Q: The target is a DUF6852 domain-containing protein from Saprospiraceae, and the binder is a nanobody. Numbering runs sequentially along each chain.
Target sequence: MIQLDQIVAVNSKDTLYKAVASKSNGLILEDLSTGINGFFSGRLYQISPLDSMGLYILGGTMPLKEVYEIFISKEAEIPIPIETATEEEMKLFFQTIIPDYDPYKVKHRDMKKCLRWYHQLKQFSLIKKEENVSE
Starting nanobody sequence: QVQLQESGGGLVQPGGSLRLSCAASGSRPFFVTMGWYRQTPGNQRELVATIDSLGNTDYADSLKGRFTISRENAENTVYLQMNSLKPEDTAIYYCKYDVLTRSGDFEDYWGQGTQVTVSS

Here is the predicted structure of the unmutated complex.
Amino acid sequence: MIQLDQIVAVNSKDTLYKAVASKSNGLILEDLSTGINGFFSGRLYQISPLDSMGLYILGGTMPLKEVYEIFISKEAEIPIPIETATEEEMKLFFQTIIPDYDPYKVKHRDMKKCLRWYHQLKQFSLIKKEENVSE
Amino acid sequence: QVQLQESGGGLVQPGGSLRLSCAASGSRPFFVTMGWYRQTPGNQRELVATIDSLGNTDYADSLKGRFTISRENAENTVYLQMNSLKPEDTAIYYCKYDVLTRSGDFEDYWGQGTQVTVSS
Repeated sequence: MIQLDQIVAVNSKDTLYKAVASKSNGLILEDLSTGINGFFSGRLYQISPLDSMGLYILGGTMPLKEVYEIFISKEAEIPIPIETATEEEMKLFFQTIIPDYDPYKVKHRDMKKCLRWYHQLKQFSLIKKEENVSE
Repeated sequence: QVQLQESGGGLVQPGGSLRLSCAASGSRPFFVTMGWYRQTPGNQRELVATIDSLGNTDYADSLKGRFTISRENAENTVYLQMNSLKPEDTAIYYCKYDVLTRSGDFEDYWGQGTQVTVSS
């Protein structure tokens, strides 16, 4: 299960935030790591909803939610690198887990960001193994 | 492109009530705040009340208790219930629709305004 519906990234920030309220031309965001609320002006920050993001693949874009569903499904077989892994380790990982990814459009910094966000979302229980046991 | 349709204004006697409504049509944003502002001649628009996607409300202090903002989740419609109206509430009331789009852009839209007149 993946819960991205209130989650945003803020430019120049490494952590993810949760949208909790709005004010004139901005949002009140909760820092997921600290729980502290702060005002982020749209005039000073680019605030980007995670559920609108994707990974470039050959022939299009894969929604980030789908990327992370694949990570969850294969994590027992293929460990998910942390963001400090080498560029070569990241390229090999993405080639293996998402064979259709676009190596010409997906840059090292995009891979780092994708991996950092995955581990943060797991840390904060916004990503967890599917719990639907009834069929 | 968002379009706003306001209704509910008019002439009312002091102590009376009116209910303003504003319906928004258009694409589905990531986060939305709807609200009401009012303006008298020669003055700036002033906040009356707002309500966001999560139900958080904000009111001008002087109007708290007499005015109530609410919204219908399914119809993207906001209401302002105005009770115990006074002549000083006479103004043009504007609906405002503030959004964060799914592309990460902040946008705002204003209605054309509806006149509320409180006089005997």
Which surface of the target does the nanobody cover?

A: Mostly a patch of strands, with V8, A19, V20, A21, S22, K23, G26, L27, I47 and P49, edged by loop residues such as D5, Q6, S24, N25, G42 and Q46, plus D51 at a helix. Much of it is nonpolar, with polar backbone exposed and an acid at one side. Everything here, poses and outcomes alike, is computed from a model's own score for the interface; nothing has been measured.

Q: The first step is L54G/R102L/F106L, one substitution in CDR2 and two in CDR3. How does this variant stack up against the starting design on predicted binding?

A: Far behind it, so the start remains the current lead. In the start, the binder's L54 packs on V20, R102 forms a salt bridge with D51, and F106 covers N25, G26, L27, G42 and I47. The variant gets no reliable pose, so its own contacts can't be read. Glycine has no side chain to pack and leucine can't pair with an acid, which may contribute, but the three changes can't be separated.

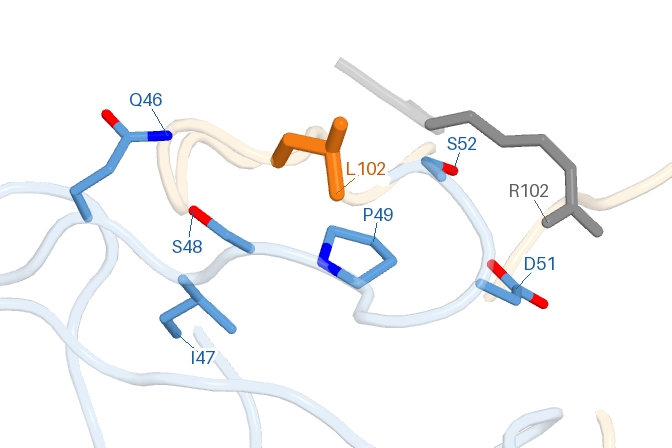
R102L on the binder, old side chain gray and new one orange, laid onto the earlier pose beside target residues Q46, P49, D51 and S52 in blue. Throughout, dashed lines are the polar contacts of just the one model drawn; some don't hold up in repeat predictions, and the text doesn't count them.

Q: Next is L100P/S103G/G104A, all in CDR3. After these substitutions, is the predicted binding going down?

A: Yes, it drops a long way, and the start stays in the lead. There, L100 packs on the target's L27, S103 sits near Q46 without a firm contact, and G104 makes a hydrogen bond to Q46 through its own backbone. The model can't place the variant with confidence. Proline is rigid and may disturb the loop, but this step alone can't say which change matters.

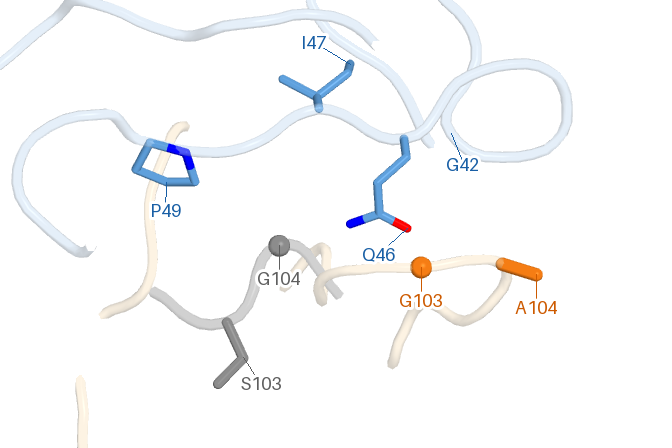
G104A and S103G laid onto the earlier pose, near target residues G42, Q46, I47 and P49.

Q: Then take G104A alone. Is it a gain-of-affinity substitution?

A: No, the model expects a large loss, and the start is kept. So this one change is enough to cause a collapse like the previous one. The backbone bond from G104 to Q46 doesn't depend on a side chain, so its chemistry doesn't explain the result. Alanine is slightly larger than glycine, and perhaps the loop has no room for it.

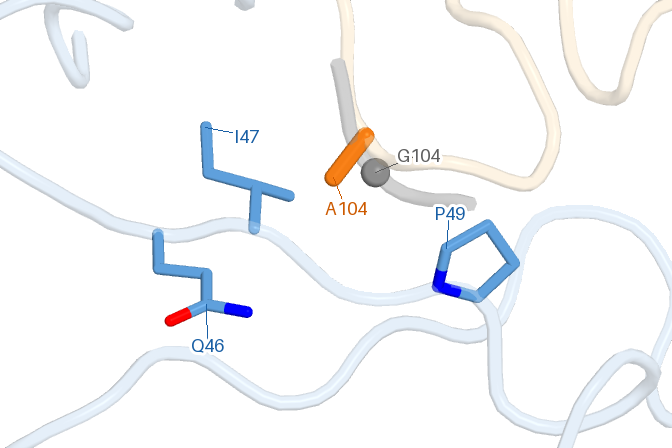
G104A on the binder, with target residues Q46, I47 and P49.

Q: If we make T33L in CDR1, again from the start, do we lose predicted affinity?

A: No, the model expects a gain, and L33 is carried forward in a new lead. T33 had a hydrogen bond to the target's S22; L33 packs on S22 and K23 instead. Elsewhere, the binder's K96 picks up a hydrogen bond to S24. Leucine's larger nonpolar side chain probably covers more of this edge than threonine did.

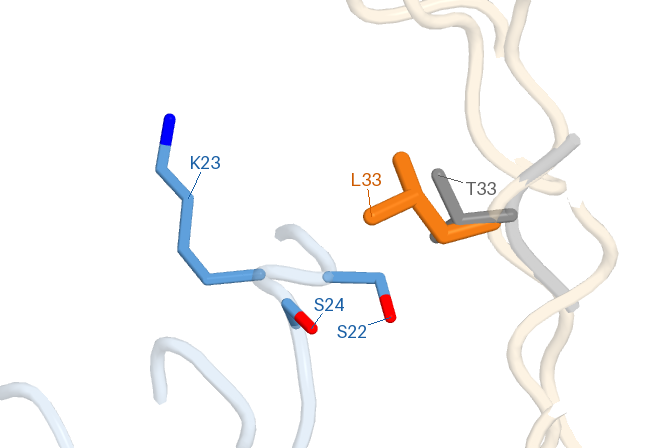
T33L on the binder, with target residues S22, K23 and S24.

Q: On that lead, F30K/D52L/S103N touches all three binding loops. How does it compare on predicted binding?

A: Far behind, so none of it is kept. F30 packs on D5, Q6, V8, P49 and D51, D52 uses its side chain to bond to the backbone of S22, and S103 lies close to Q46. No dependable pose comes back for the variant. Leucine can't replace the hydrogen bond D52 makes, a likely cost, though the blame stays shared.

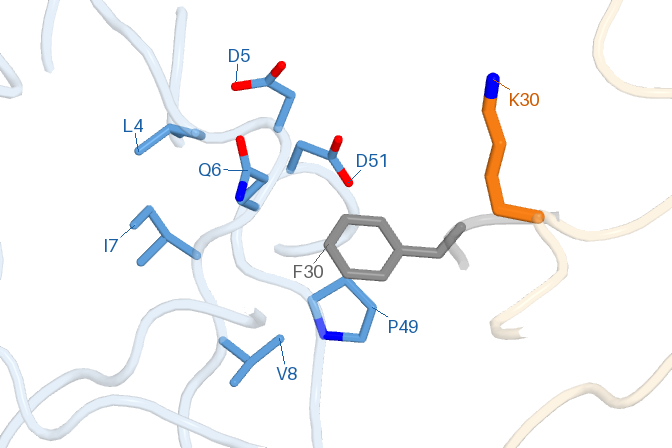
F30K laid onto the earlier pose, around target residues D5, Q6, V8, P49 and D51.

Q: And F30Y/F31H/G104L, two neighbours in CDR1 plus the CDR3 glycine: does predicted binding go down?

A: Yes, steeply, and the lead is unchanged. F30 has the broad contacts just described, while F31 packs on A19, A21, S22 and L27, and G104 reaches Q46 through its backbone. The variant has no trustworthy pose. Since alanine at 104 was already harmful alone, the much larger leucine is a reasonable suspect, but the CDR1 changes aren't cleared.

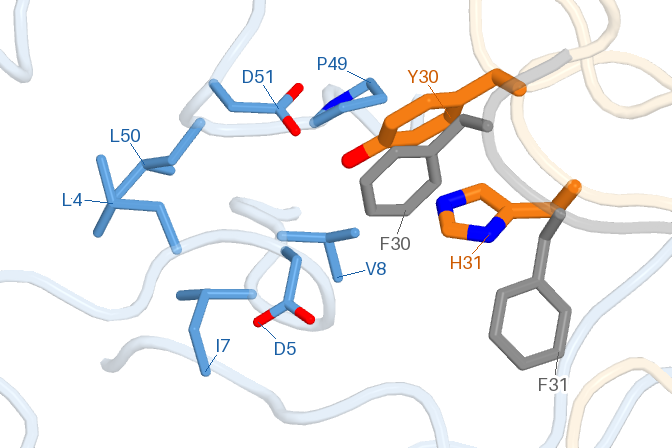
F30Y and F31H laid onto the earlier pose, near target residues D5, V8, P49 and D51.

Q: Is L33A/D52R/D98S, with one change in each loop, a gain-of-affinity variant?

A: No, affinity is predicted to fall heavily, and the lead stands. L33 packs on S22 and K23, D52 holds the backbone of S22, and D98 lies near S24. Again the model doesn't settle on a placement. Alanine offers less surface than leucine, and arginine reverses the charge at 52; either could hurt, and the step doesn't tell them apart.

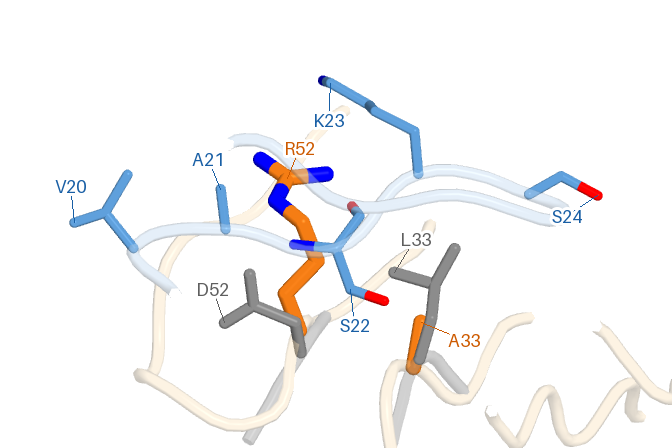
D52R and L33A laid onto the earlier pose, beside target residues S22, K23 and S24.

Q: F30K returns in different company, as F30K/V99G/D105T. Do we lose predicted affinity?

A: No, it is predicted to improve, and all three substitutions join the lead. K30 bonds to the backbone of D5, packs on P49 and forms a salt bridge with D51. F31 now also packs on Q6 and V8, and its backbone bonds to S22. In exchange, R102 loses its contacts with D51 and S52, and G104 loses Q46. Positive lysine suits the acidic D51, a plausible part of the gain, but 99 and 105, which lack steady target contacts before and after, changed too. Lysine at 30 is evidently tolerated, so suspicion for the earlier failure shifts towards D52L or S103N.

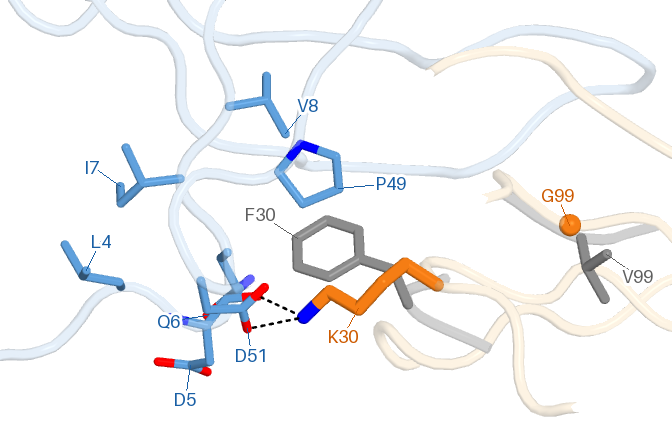
F30K and V99G on the binder, with target residues D5, Q6, P49 and D51.

Q: From this new lead, how does D52E/D98V/S103L stack up on predicted binding?

A: Far behind, and it is dropped. In the lead, D52 bonds to the backbone of S22 and packs on that residue, D98 bonds to the backbone of N25, and S103 reaches Q46 through its own backbone. The variant's pose is too uncertain to read. Glutamate keeps the charge but is longer, while valine can't make D98's hydrogen bond; that second loss may matter, though nothing isolates it.

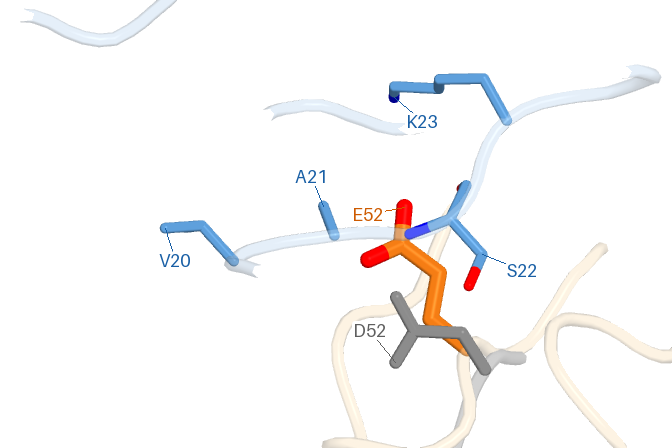
D52E laid onto the earlier pose, near target residues A21, S22 and K23.

Q: K30F/L33T/G99A puts the starting residues back at 30 and 33. Does predicted binding go down?

A: Yes, plainly, though without a collapse, and K30, L33 and G99 stay. F30 regains its wide packing on D5, Q6, V8, P49 and D51 but gives up the salt bridge, and T33 returns to its hydrogen bond with S22. F31 swaps Q6 and V8 for A21 and S22 and loses its backbone bond to S22, while R102 regains its backbone bond to S52. Losing the charge pair with D51 may cost more than phenylalanine's packing returns, but the result belongs to the set.

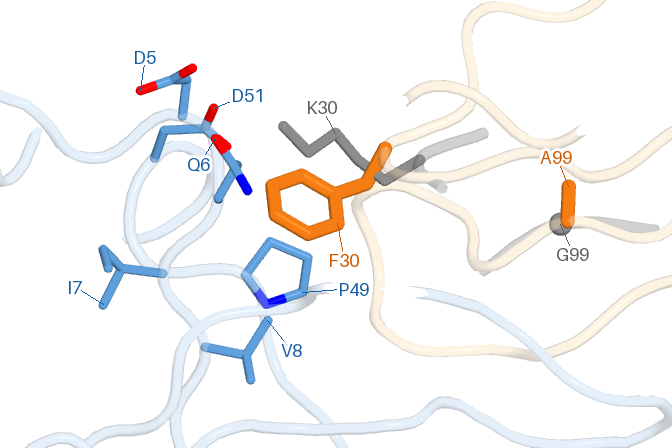
K30F and G99A on the binder, with target residues D5, Q6, V8, P49 and D51.

Q: Is F31V/L100K/F106M a gain-of-affinity variant?

A: No, a severe loss is predicted, and the lead holds. F31 packs on Q6, V8, A19, L27 and P49, L100 on I47 and P49, and F106 on N25, G26, L27, G42 and I47. With the variant, the model has no firm pose. All three sites face largely nonpolar surface, so a charged lysine at 100 probably fits badly, but the smaller valine or the methionine could also contribute.

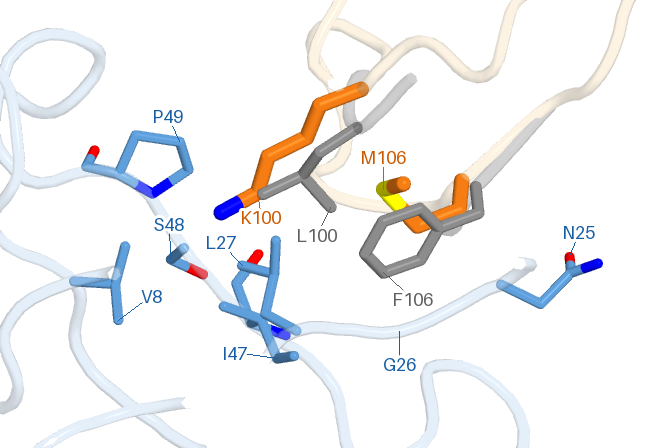
F106M and L100K laid onto the earlier pose, around target residues G26, L27, I47 and P49.

Q: If we make V32H/L54P/D98V, do we lose predicted affinity?

A: Yes, a great deal, so nothing is adopted. V32 only skirts S22, but L54 packs on Q6, A19, V20 and A21, and D98 bonds to the backbone of N25. The variant can't be placed reliably. Valine at 98 again removes a hydrogen-bonding side chain, and proline may strain CDR2; which counts more is open.

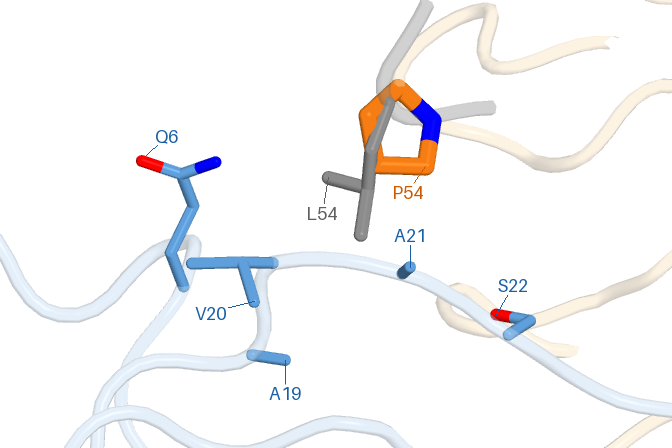
L54P on the binder, with target residues Q6, A19, V20 and A21.

Q: How does L33S/D52Y/D98Q compare with the current lead on predicted binding?

A: It falls far short, and the lead is kept. L33 packs on S22 and K23, D52 bonds to the backbone of S22, and D98 does the same at N25. No usable pose emerges. Serine is small and polar where leucine packs, and tyrosine is much bulkier than aspartate, so either may be at fault.

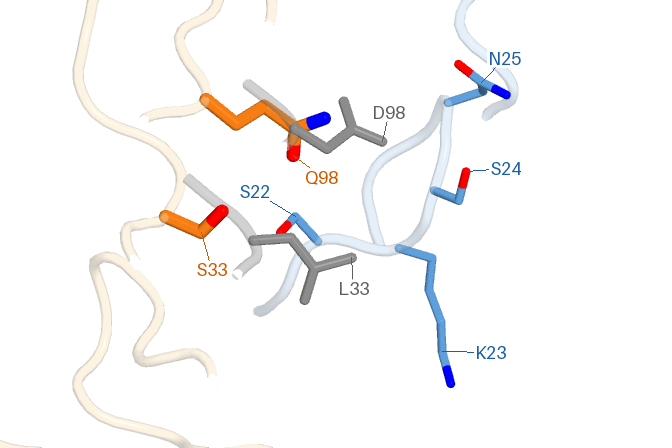
D98Q and L33S laid onto the earlier pose, near target residues S22, K23, S24 and N25.

Q: L54M is a single change in CDR2. Does predicted binding go down?

A: No, it stays about level, and L54 is retained. M54 still packs on A19, V20 and A21, losing only Q6. Methionine is also nonpolar and similar in size, which probably explains why so little changes.

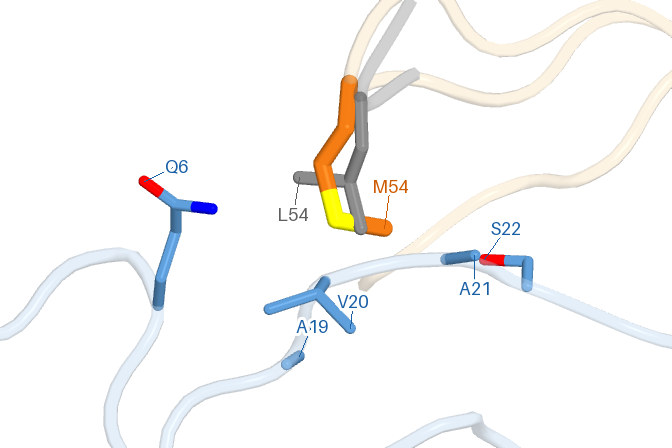
L54M on the binder, with target residues Q6, A19, V20 and A21.

Q: Is R28L/P29G/S103I a gain-of-affinity variant?

A: Yes, predicted affinity improves, and all three changes enter the lead. The contacts don't explain why: 28 and 29 have no steady target contact before or after, and 103 keeps the same backbone bond to Q46 with either side chain. The credit stays with the group.

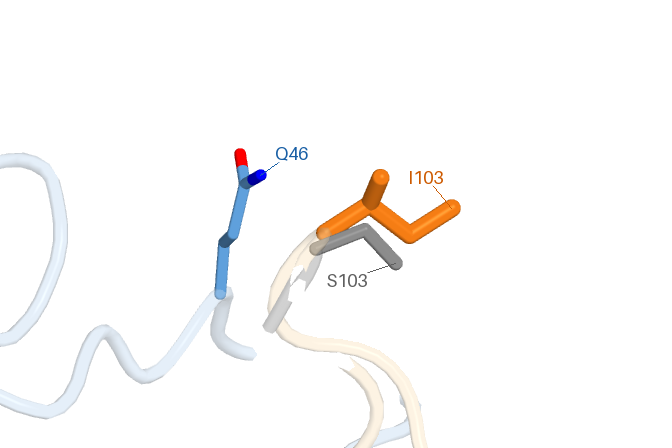
S103I on the binder, beside target residue Q46.

Q: Back at CDR2, if we make L54F, do we lose predicted affinity?

A: Yes, by a wide margin, and L54 stays. The whole pose shifts: F54 packs only on Q6, abandoning A19, V20 and A21. K30 loses its bond to the backbone of D5, L100 its packing on I47, and I103 its backbone bond to Q46. The bulky aromatic ring is probably too large for a spot that accepts leucine or methionine.

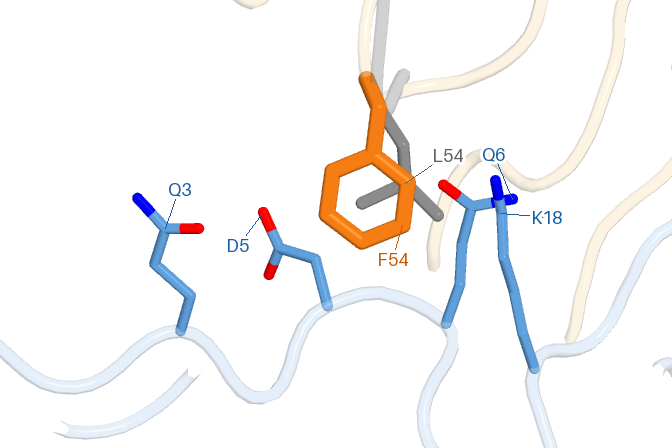
L54F, with the old binder laid onto the new pose, near target residues D5, Q6 and K18.

Q: How does L33T/D52Q/D98G stack up on predicted binding?

A: Far behind the lead, which is unchanged. L33 packs on S22 and K23, D52 bonds to the backbone of S22, and D98 bonds to S24 and to the backbone of N25. The variant has no confident placement. Threonine at 33 had a readable pose in earlier designs, so the loss of one or both aspartates is the likelier cause; glycine has no side chain to bond with.

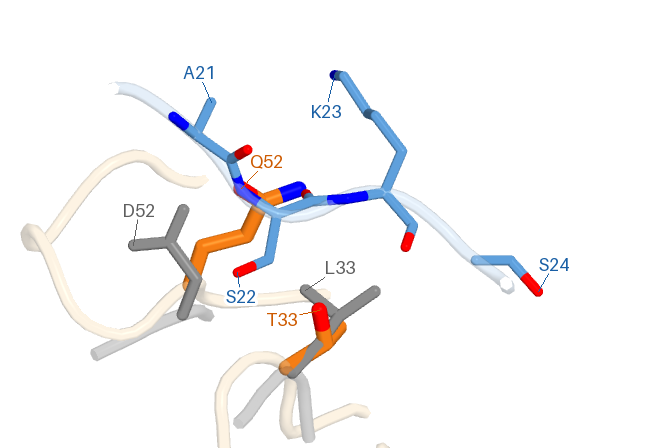
D52Q and L33T laid onto the earlier pose, with target residues A21, S22, K23 and S24.

Q: Which design is best overall?

A: The lead from the R28L/P29G/S103I step, predicted to be far better than the start. It combines R28L, P29G, F30K, T33L, V99G, S103I and D105T, and the model is confident in its interface.
Final nanobody sequence: QVQLQESGGGLVQPGGSLRLSCAASGSLGKFVLMGWYRQTPGNQRELVATIDSLGNTDYADSLKGRFTISRENAENTVYLQMNSLKPEDTAIYYCKYDGLTRIGTFEDYWGQGTQVTVSS

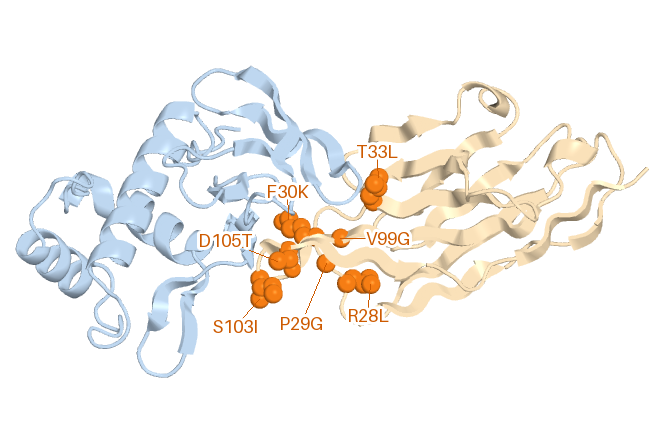
The whole final complex, target in pale blue and nanobody in pale orange, with side chains that differ from the start as orange spheres.

Q: So what does this target want from a binder?

A: The predictions favor nonpolar side chains over the strand patch: F31, L54, L100 and F106, with L33 at the S22 and K23 edge. The case is firmest for T33L, which helped alone, and for position 54, where methionine holds level and phenylalanine fails. Replacements at 31, 100 and 106 failed only in groups, so those needs are likely rather than proven.

Beside D5 and D51, a positive side chain such as K30 looks favorable, though it was never tested alone. Aspartate at 52 and 98 supplies hydrogen bonds to S22, S24 and N25; every variant replacing either one fell far behind, always alongside other changes. Keep glycine at 104, since alanine alone was damaging. At 103 the contact with Q46 comes from the backbone, so isoleucine is acceptable.

What to avoid, then, is bulk at 54, any side chain at 104, and, more tentatively, charge at 100 or the loss of the aspartates.